Mutating a nanobody against a bacterial glutaredoxin

The starting design is a 120-residue nanobody modelled against a glutaredoxin from Eubacteriales. All structures and binding effects here are computed, and would need experiments to confirm them.

Target sequence: MKDVLMFMTSWCPYCKKAFSMIDEVRGEKEAYKDVEIVTIDEDKERKYADTFDYYRVPTFYVDGEKVHEGAATIDNIRKVFELAVG

Starting nanobody: QVQLQESGGGLVQPGGSLRLSCTASESTVGINRMGWYRQISGKERELVARIIIALDSIDYSDSVKGRFTITRDNTKNTVYLQMNSLKRGDTAVYYCNARRLTPRGSEDIWGQGTQVTVSS

Predicted complex (target, then binder):
Amino acid sequence: MKDVLMFMTSWCPYCKKAFSMIDEVRGEKEAYKDVEIVTIDEDKERKYADTFDYYRVPTFYVDGEKVHEGAATIDNIRKVFELAVG
Amino acid sequence: QVQLQESGGGLVQPGGSLRLSCTASESTVGINRMGWYRQISGKERELVARIIIALDSIDYSDSVKGRFTITRDNTKNTVYLQMNSLKRGDTAVYYCNARRLTPRGSEDIWGQGTQVTVSS
Repeated sequence: MKDVLMFMTSWCPYCKKAFSMIDEVRGEKEAYKDVEIVTIDEDKERKYADTFDYYRVPTFYVDGEKVHEGAATIDNIRKVFELAVG
Repeated sequence: QVQLQESGGGLVQPGGSLRLSCTASESTVGINRMGWYRQISGKERELVARIIIALDSIDYSDSVKGRFTITRDNTKNTVYLQMNSLKRGDTAVYYCNARRLTPRGSEDIWGQGTQVTVSS
């Protein structure tokens, strides 16, 4: 199972929608139940976030590869989960 | 660069207790797992207990369930392993481990280890 990293802010409406979609997609398959998504608030963790090459939130990395940046559809979120489970 | 520092090991009689500490040298941002492994002499390193941060869940090995408890103090970047009802079979070097997400992928960070000896 690959590690997932999501950059976000607490105020961003696209991030709020992504969290809702993450909850929904996690329930679609048993294999998704244990996908570990580390969420990083870029406003609180500026130095860490700045080591990554992105400029919009939400942004998803799977095992160090950026797989999505910006407003997300539910299919974008499904792809994140599929990449995590391999 | 994150480094892990363990403490709390020592000699104890069977049935006794010890509390191990592991402190990260810097912020634990990007760490998705923290926990303890041990190496019993002549065996491979094995999981004891770990916290899976993103899922807010804990894994224990079967050999320590009910006797050991892992906790985390986020304000001090520290995890603890409370070891109760110690048995001779718990004698090992205990290692702190953290798994950190970086732009190049995930990396495992290991402490130097602390000896726990259960002997009468």

Residues are numbered sequentially along each chain, without an antibody numbering scheme.

All three of the nanobody's binding loops meet the target. In CDR1, V29 rests against the target's E45 and Y48, N32 hydrogen-bonds to target D3 and E36, and R33 forms a salt bridge with that same E36. In CDR2, I52, A54 and L55 gather around target E36, with A54 extending to the strand residues I37 and V38, and L55 to target D34.

In CDR3, R99 forms a salt bridge with target D3, and S106 hydrogen-bonds to it. L101 lies against target D3, L5 and V38 while its backbone hydrogen-bonds to Y48, on a target helix. P103 sits against target T51 and F52.

Each mutant is made from the best design so far, the incumbent, and compared with it.

1. The first mutation is L to H at position 101, where leucine contacts target D3, L5, V38 and Y48. This binder is a weaker predicted hit than the incumbent. It has no reliable pose, so its contacts are unknown, but a polar ring may be a poor partner for the target's nonpolar L5 and V38.

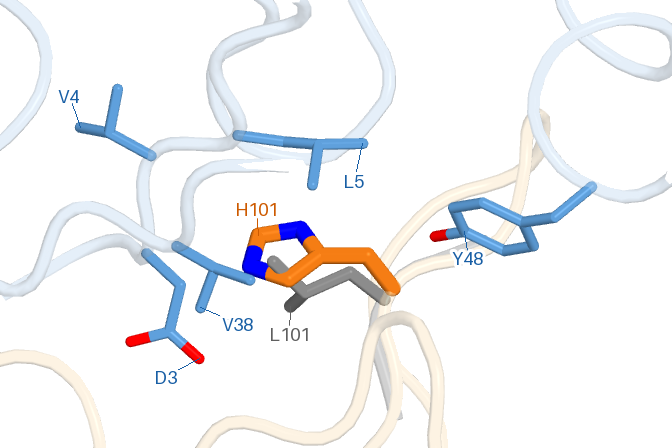
L to H at position 101, with the old side chain in gray, the new one in orange, and target D3, V4, L5, V38 and Y48 in blue. The close-ups each come from a single predicted structure, whose polar contacts are dashed; the text follows the consensus of the predictions, so the two can differ.

2. P to Y at position 103 replaces the proline lying against target T51 and F52. The variant's predicted affinity is roughly maintained, and the incumbent stays. Tyrosine meets the same residues, suggesting that its larger ring finds nothing extra to hold.

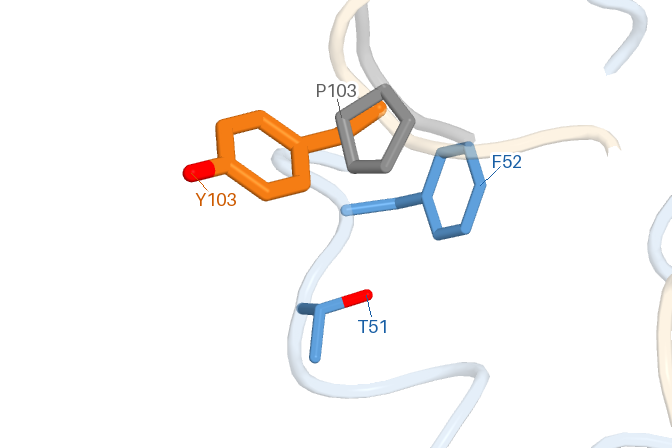
P to Y at position 103, with target T51 and F52.

3. L to F at position 101 puts an aromatic ring where leucine meets target D3, L5 and V38. Relative to the incumbent, it weakens the modelled association. No dependable pose emerges. Since phenylalanine is also hydrophobic, this site probably selects for shape as well as greasiness.

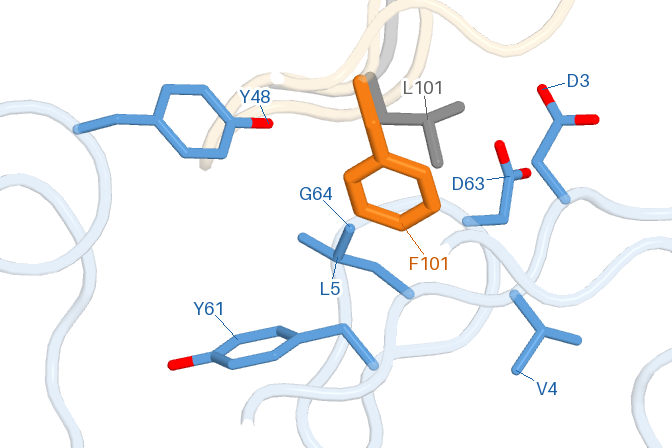
L to F at position 101, with target residues including D3, L5, Y48 and Y61.

4. This mutant pairs L to W at position 55 with R to E at position 99. The leucine touches target D34 and E36, and the arginine pairs with target D3. The mutant is predicted to underperform the incumbent by a wide margin, and it cannot be placed with confidence. Swapping a salt bridge for like charges is a plausible cause, though the tryptophan could also contribute.

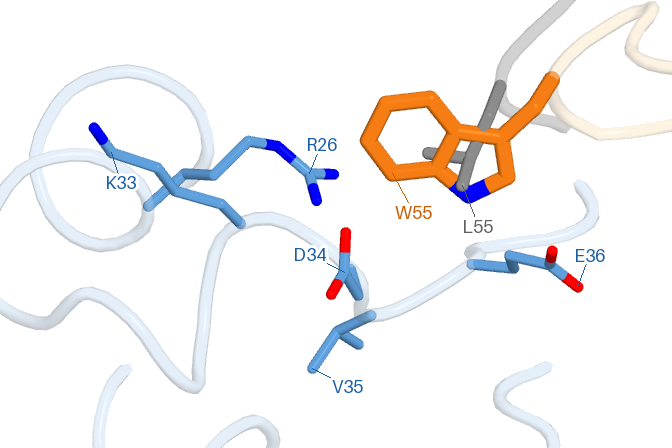
L to W at position 55, with target R26, K33, D34, V35 and E36.

5. Next comes V to F at position 29, where valine rests on target E45 and Y48. The mutation hurts predicted binding. Phenylalanine keeps the E45 contact but loses Y48, perhaps because the ring is too large to settle where valine does.

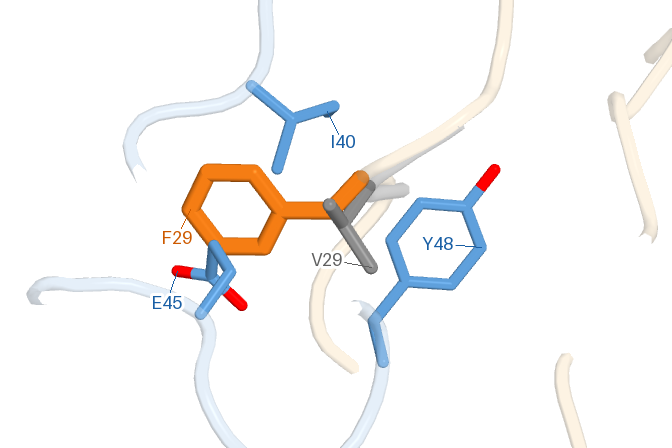
V to F at position 29, with target I40, E45 and Y48.

6. N to S at position 32 arrives with P to I at position 103. The asparagine hydrogen-bonds to target D3 and E36, and the proline touches target T51 and F52. When you put both mutations in, predicted affinity rises, making this the incumbent. Serine only grazes target D3, E36 and V38, while isoleucine lies against target F52 and Y61. Those aromatic rings may suit a branched hydrocarbon, but this mutant cannot tell us which change helps.

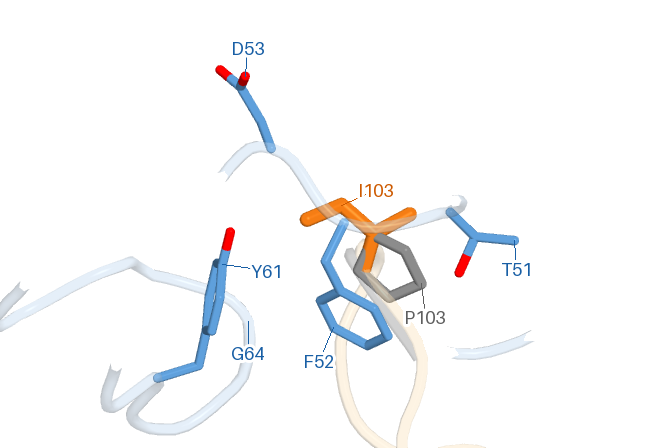
P to I at position 103, with target T51, F52, D53, Y61 and G64.

7. G to P at position 105 alters a CDR3 glycine that brushes target D63 and G64. This binder is a far weaker predicted hit than the incumbent. Proline skims only D63, and the binder's I103 shifts from target Y61 to D53. Proline's restricted backbone probably reshapes the loop.

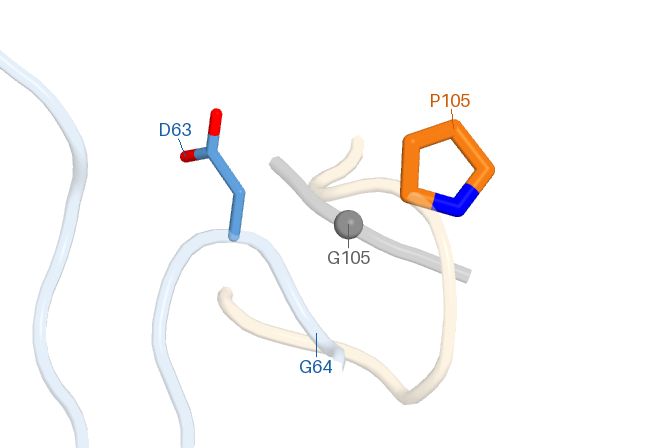
G to P at position 105, with target D63 and G64.

8. S to M at position 106 replaces a serine hydrogen-bonded to target D3. The variant's computed affinity is about the same, so it is not kept. Methionine lightly touches target D3 and D63, while the binder's S32 picks up a hydrogen bond to D3, possibly offsetting the loss.

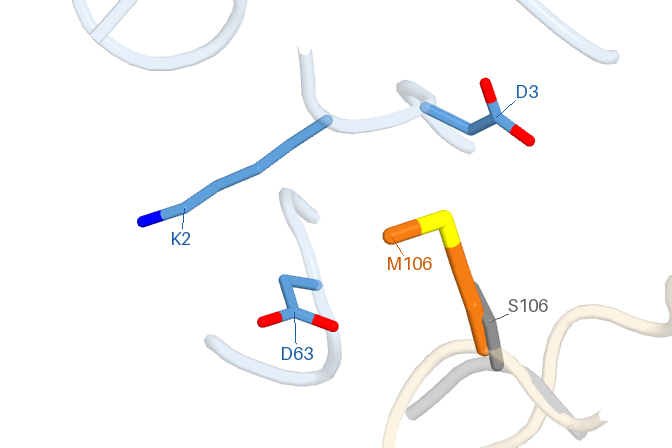
S to M at position 106, with target K2, D3 and D63.

9. S to A at position 106 strips the hydroxyl from that same partner of target D3. The mutation strengthens the predicted association and joins the incumbent. Alanine makes only glancing contact with D3, so the contacts do not explain the gain. The serine's hydrogen bond is apparently dispensable.

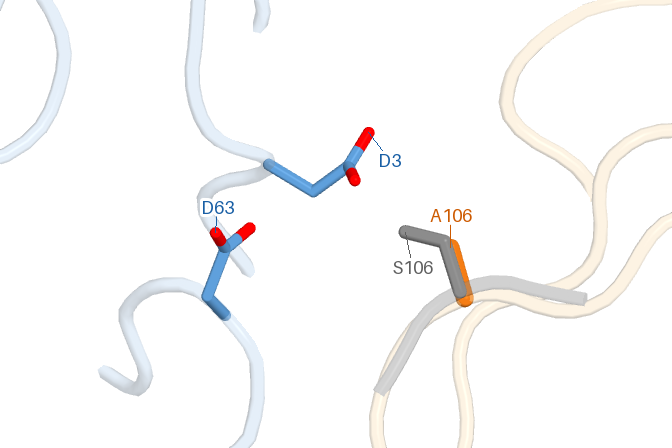
S to A at position 106, with target D3 and D63.

10. Here S to Q at position 32 accompanies L to R at position 101. The serine grazes target D3, E36 and V38, and the leucine nestles against target D3, L5 and V38. This mutant is expected to bind far less well than the incumbent, and no trustworthy pose is found. A charge beside the target's nonpolar strand residues is a likely problem, although glutamine's effect cannot be separated out.

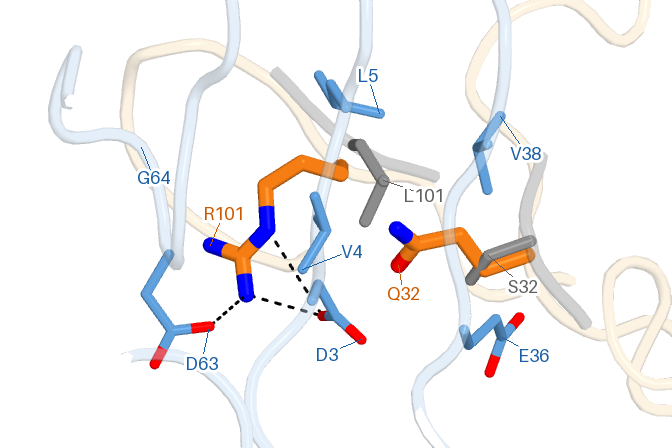
L to R at position 101 and S to Q at position 32, with target residues including D3, L5, E36 and V38.

11. I to P at position 103 restores the original proline in place of the isoleucine touching target F52 and Y61. The reversal hurts predicted binding. Proline returns to target T51 and F52, leaving Y61. This isolates an advantage for isoleucine in the current design, which might come from its packing or its freer backbone.

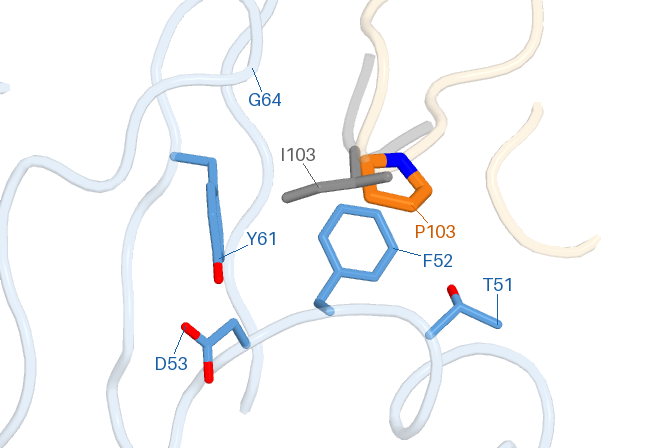
I to P at position 103, with target T51, F52, D53, Y61 and G64.

12. I to V at position 103 is combined with A to Y at position 106. The isoleucine meets target F52 and Y61, while the alanine just reaches target D3. With both mutations in, predicted affinity falls steeply. Valine retains only F52, tyrosine finds no lasting contact, and the binder's R33 gains a salt bridge to target D3. Reduced packing, awkward bulk at 106, or both could be responsible.

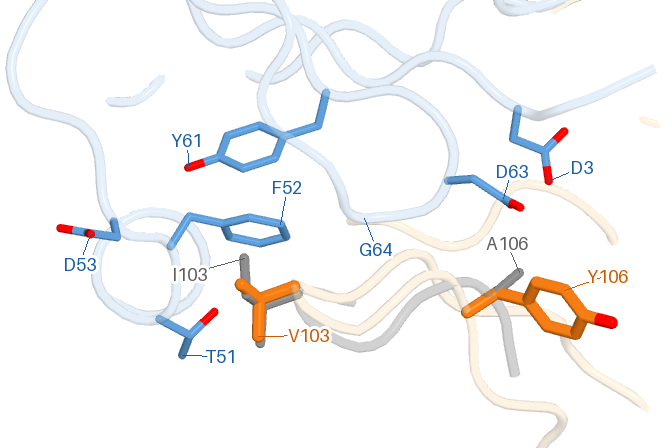
I to V at position 103 and A to Y at position 106, with target residues including D3, F52 and Y61.

13. V to F at position 29 is now paired with L to I at position 55. In the incumbent, the valine touches target I40, E45 and Y48, and the leucine touches target D34 and E36. This binder is a much weaker predicted hit. Phenylalanine loses I40, and isoleucine merely skims target R26, D34, V35 and E36. The mutation at 29 was unfavorable alone in mutant 5, and looser packing at 55 may add to the cost.

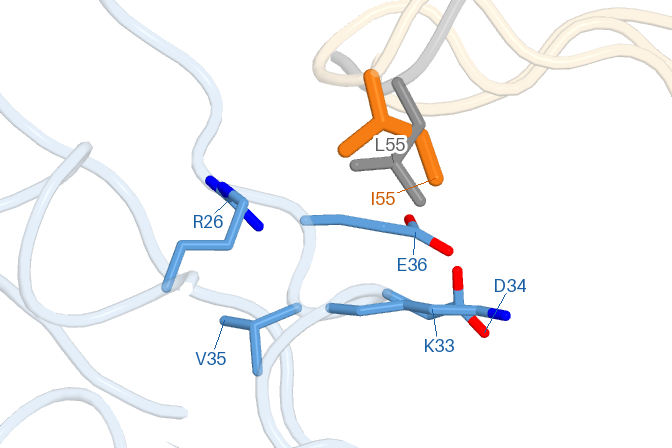
L to I at position 55, with target R26, K33, D34, V35 and E36.

14. L to F at position 55 enlarges the side chain lying on target D34 and E36. The variant's predicted affinity increases, and it becomes the incumbent. Phenylalanine keeps those contacts and adds the target's V35 and helix residue R26. Its flat face probably covers this loop, and the hydrocarbon stems of the charged residues, better than leucine can.

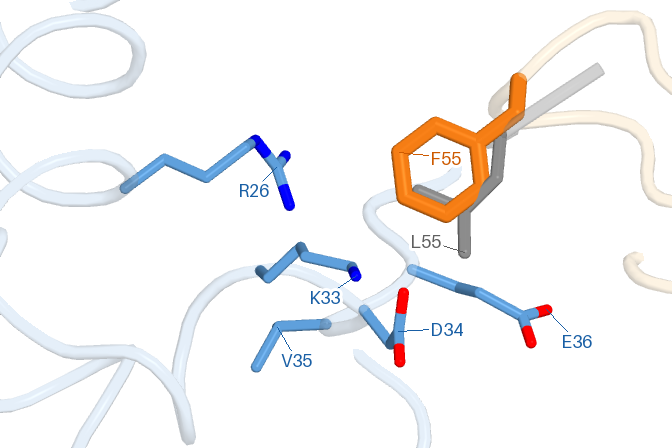
L to F at position 55, with target R26, K33, D34, V35 and E36.

15. L to W at position 101 brings the largest side chain to leucine's place against target D3, L5 and V38. Relative to the incumbent, it greatly weakens the computed association. Tryptophan preserves those contacts and the backbone bond to target Y48, and spreads onto target V4 and Y61 through G64. Elsewhere, binder A106 settles onto target D3, but binder A54 loses target I37 and binder I103 loses target Y61. The ring seems to win its contacts by disturbing the wider fit.

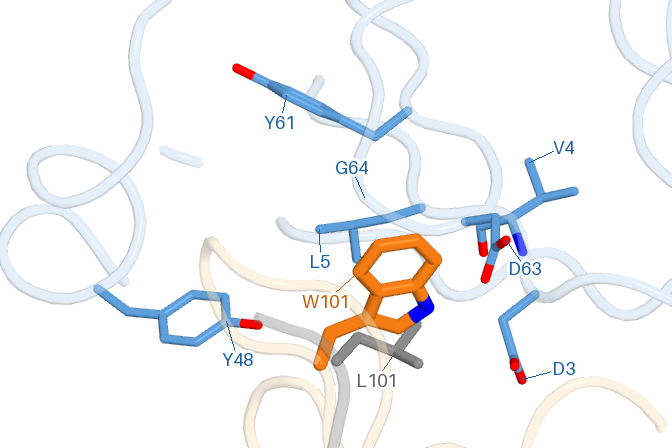
L to W at position 101, with target D3, V4, L5, Y48, Y61, D63 and G64.

16. L to V at position 101 shortens the side chain that meets target D3, L5 and V38. This hurts predicted binding badly. Valine still touches D3 and L5 and keeps the backbone bond to target Y48, but it no longer reaches V38. Leucine's extra length appears necessary to span the patch.

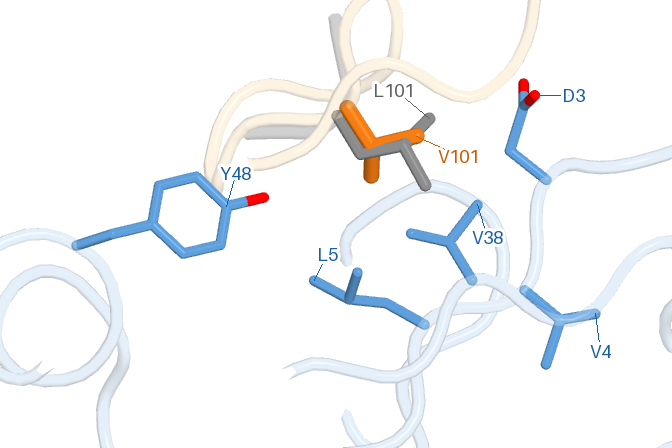
L to V at position 101, with target D3, V4, L5, V38 and Y48.

17. S to G at position 32 removes a side chain in light contact with target D3, E36 and V38. When you make this change, predicted affinity drops far below the incumbent's. Glycine still brushes E36 and V38, and losing a faint touch on D3 hardly explains so large an effect. Added flexibility in CDR1 is one possibility.

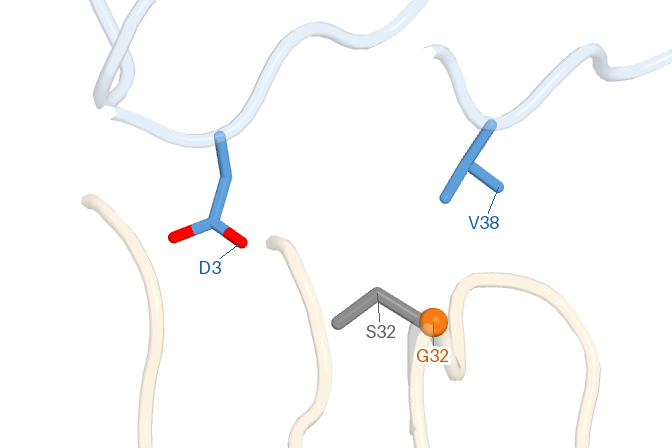
S to G at position 32, with target D3 and V38.

18. I to S at position 103 puts a small polar residue where isoleucine meets target F52 and Y61. With serine in the binder, predicted affinity roughly holds, and the incumbent keeps isoleucine. Serine contacts only F52, which suggests that reaching Y61 is not essential. It also shifts suspicion in mutant 12 toward the tyrosine at 106.

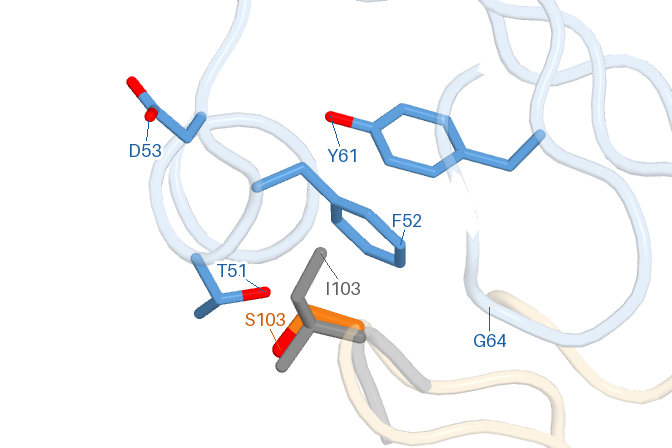
I to S at position 103, with target T51, F52, D53, Y61 and G64.

19. G to W at position 30 replaces a CDR1 glycine that lightly touches target I40 and Y48. This binder is a far weaker predicted hit than the incumbent, and its placement is uncertain. There may be no room for the ring, or the loop may need a backbone shape that glycine adopts more easily.

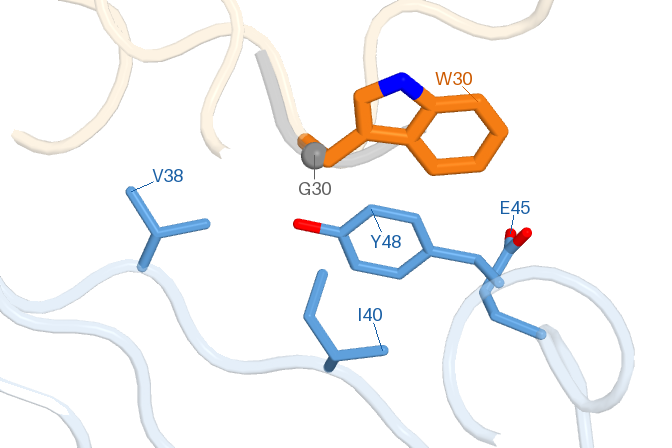
G to W at position 30, with target V38, I40, E45 and Y48.

The best design overall is mutant 14, which is predicted to bind far better than the start and has a confidently modelled interface. It carries N to S at position 32, L to F at position 55, P to I at position 103 and S to A at position 106.

Final nanobody: QVQLQESGGGLVQPGGSLRLSCTASESTVGISRMGWYRQISGKERELVARIIIAFDSIDYSDSVKGRFTITRDNTKNTVYLQMNSLKRGDTAVYYCNARRLTIRGAEDIWGQGTQVTVSS

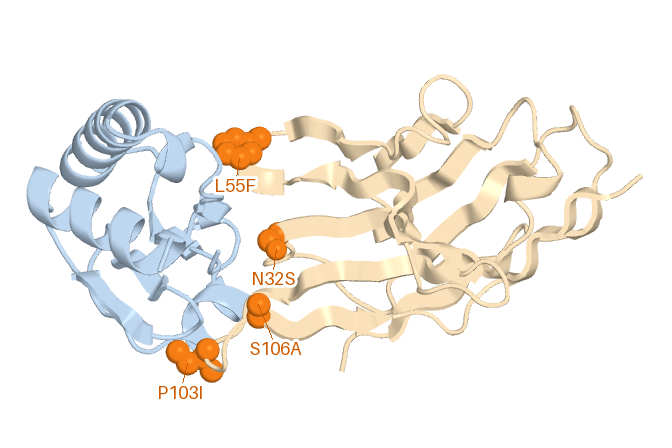
The whole final complex, with the target in pale blue, the binder in pale orange and the side chains that differ from the start as orange spheres.

For this target, the predictions favor well-fitted nonpolar side chains alongside positive charges that meet its acidic loops. The clearest preference is for leucine at binder position 101, spanning target D3, L5 and V38 with its backbone bonded to target Y48. Histidine, phenylalanine, tryptophan and valine each fare worse there. Phenylalanine is favored at 55, covering target R26 and D34 through E36, whereas 29 prefers valine to phenylalanine against target E45 and Y48.

The binder's R33 and R99 supply salt bridges to target E36 and D3, and its I52 and A54 add packing around E36, though none of these is mutated alone. Position 103, against target F52, is more forgiving: isoleucine beats proline, yet serine does about as well as isoleucine.

Around these contacts, the predictions favor small residues: glycine at 30 and 105, serine over glycine at 32, and alanine at 106. They argue against tryptophan at 30 and proline at 105. With less certainty, because the evidence comes from paired mutations, they also discourage an acid at 99, arginine at 101 and tyrosine at 106.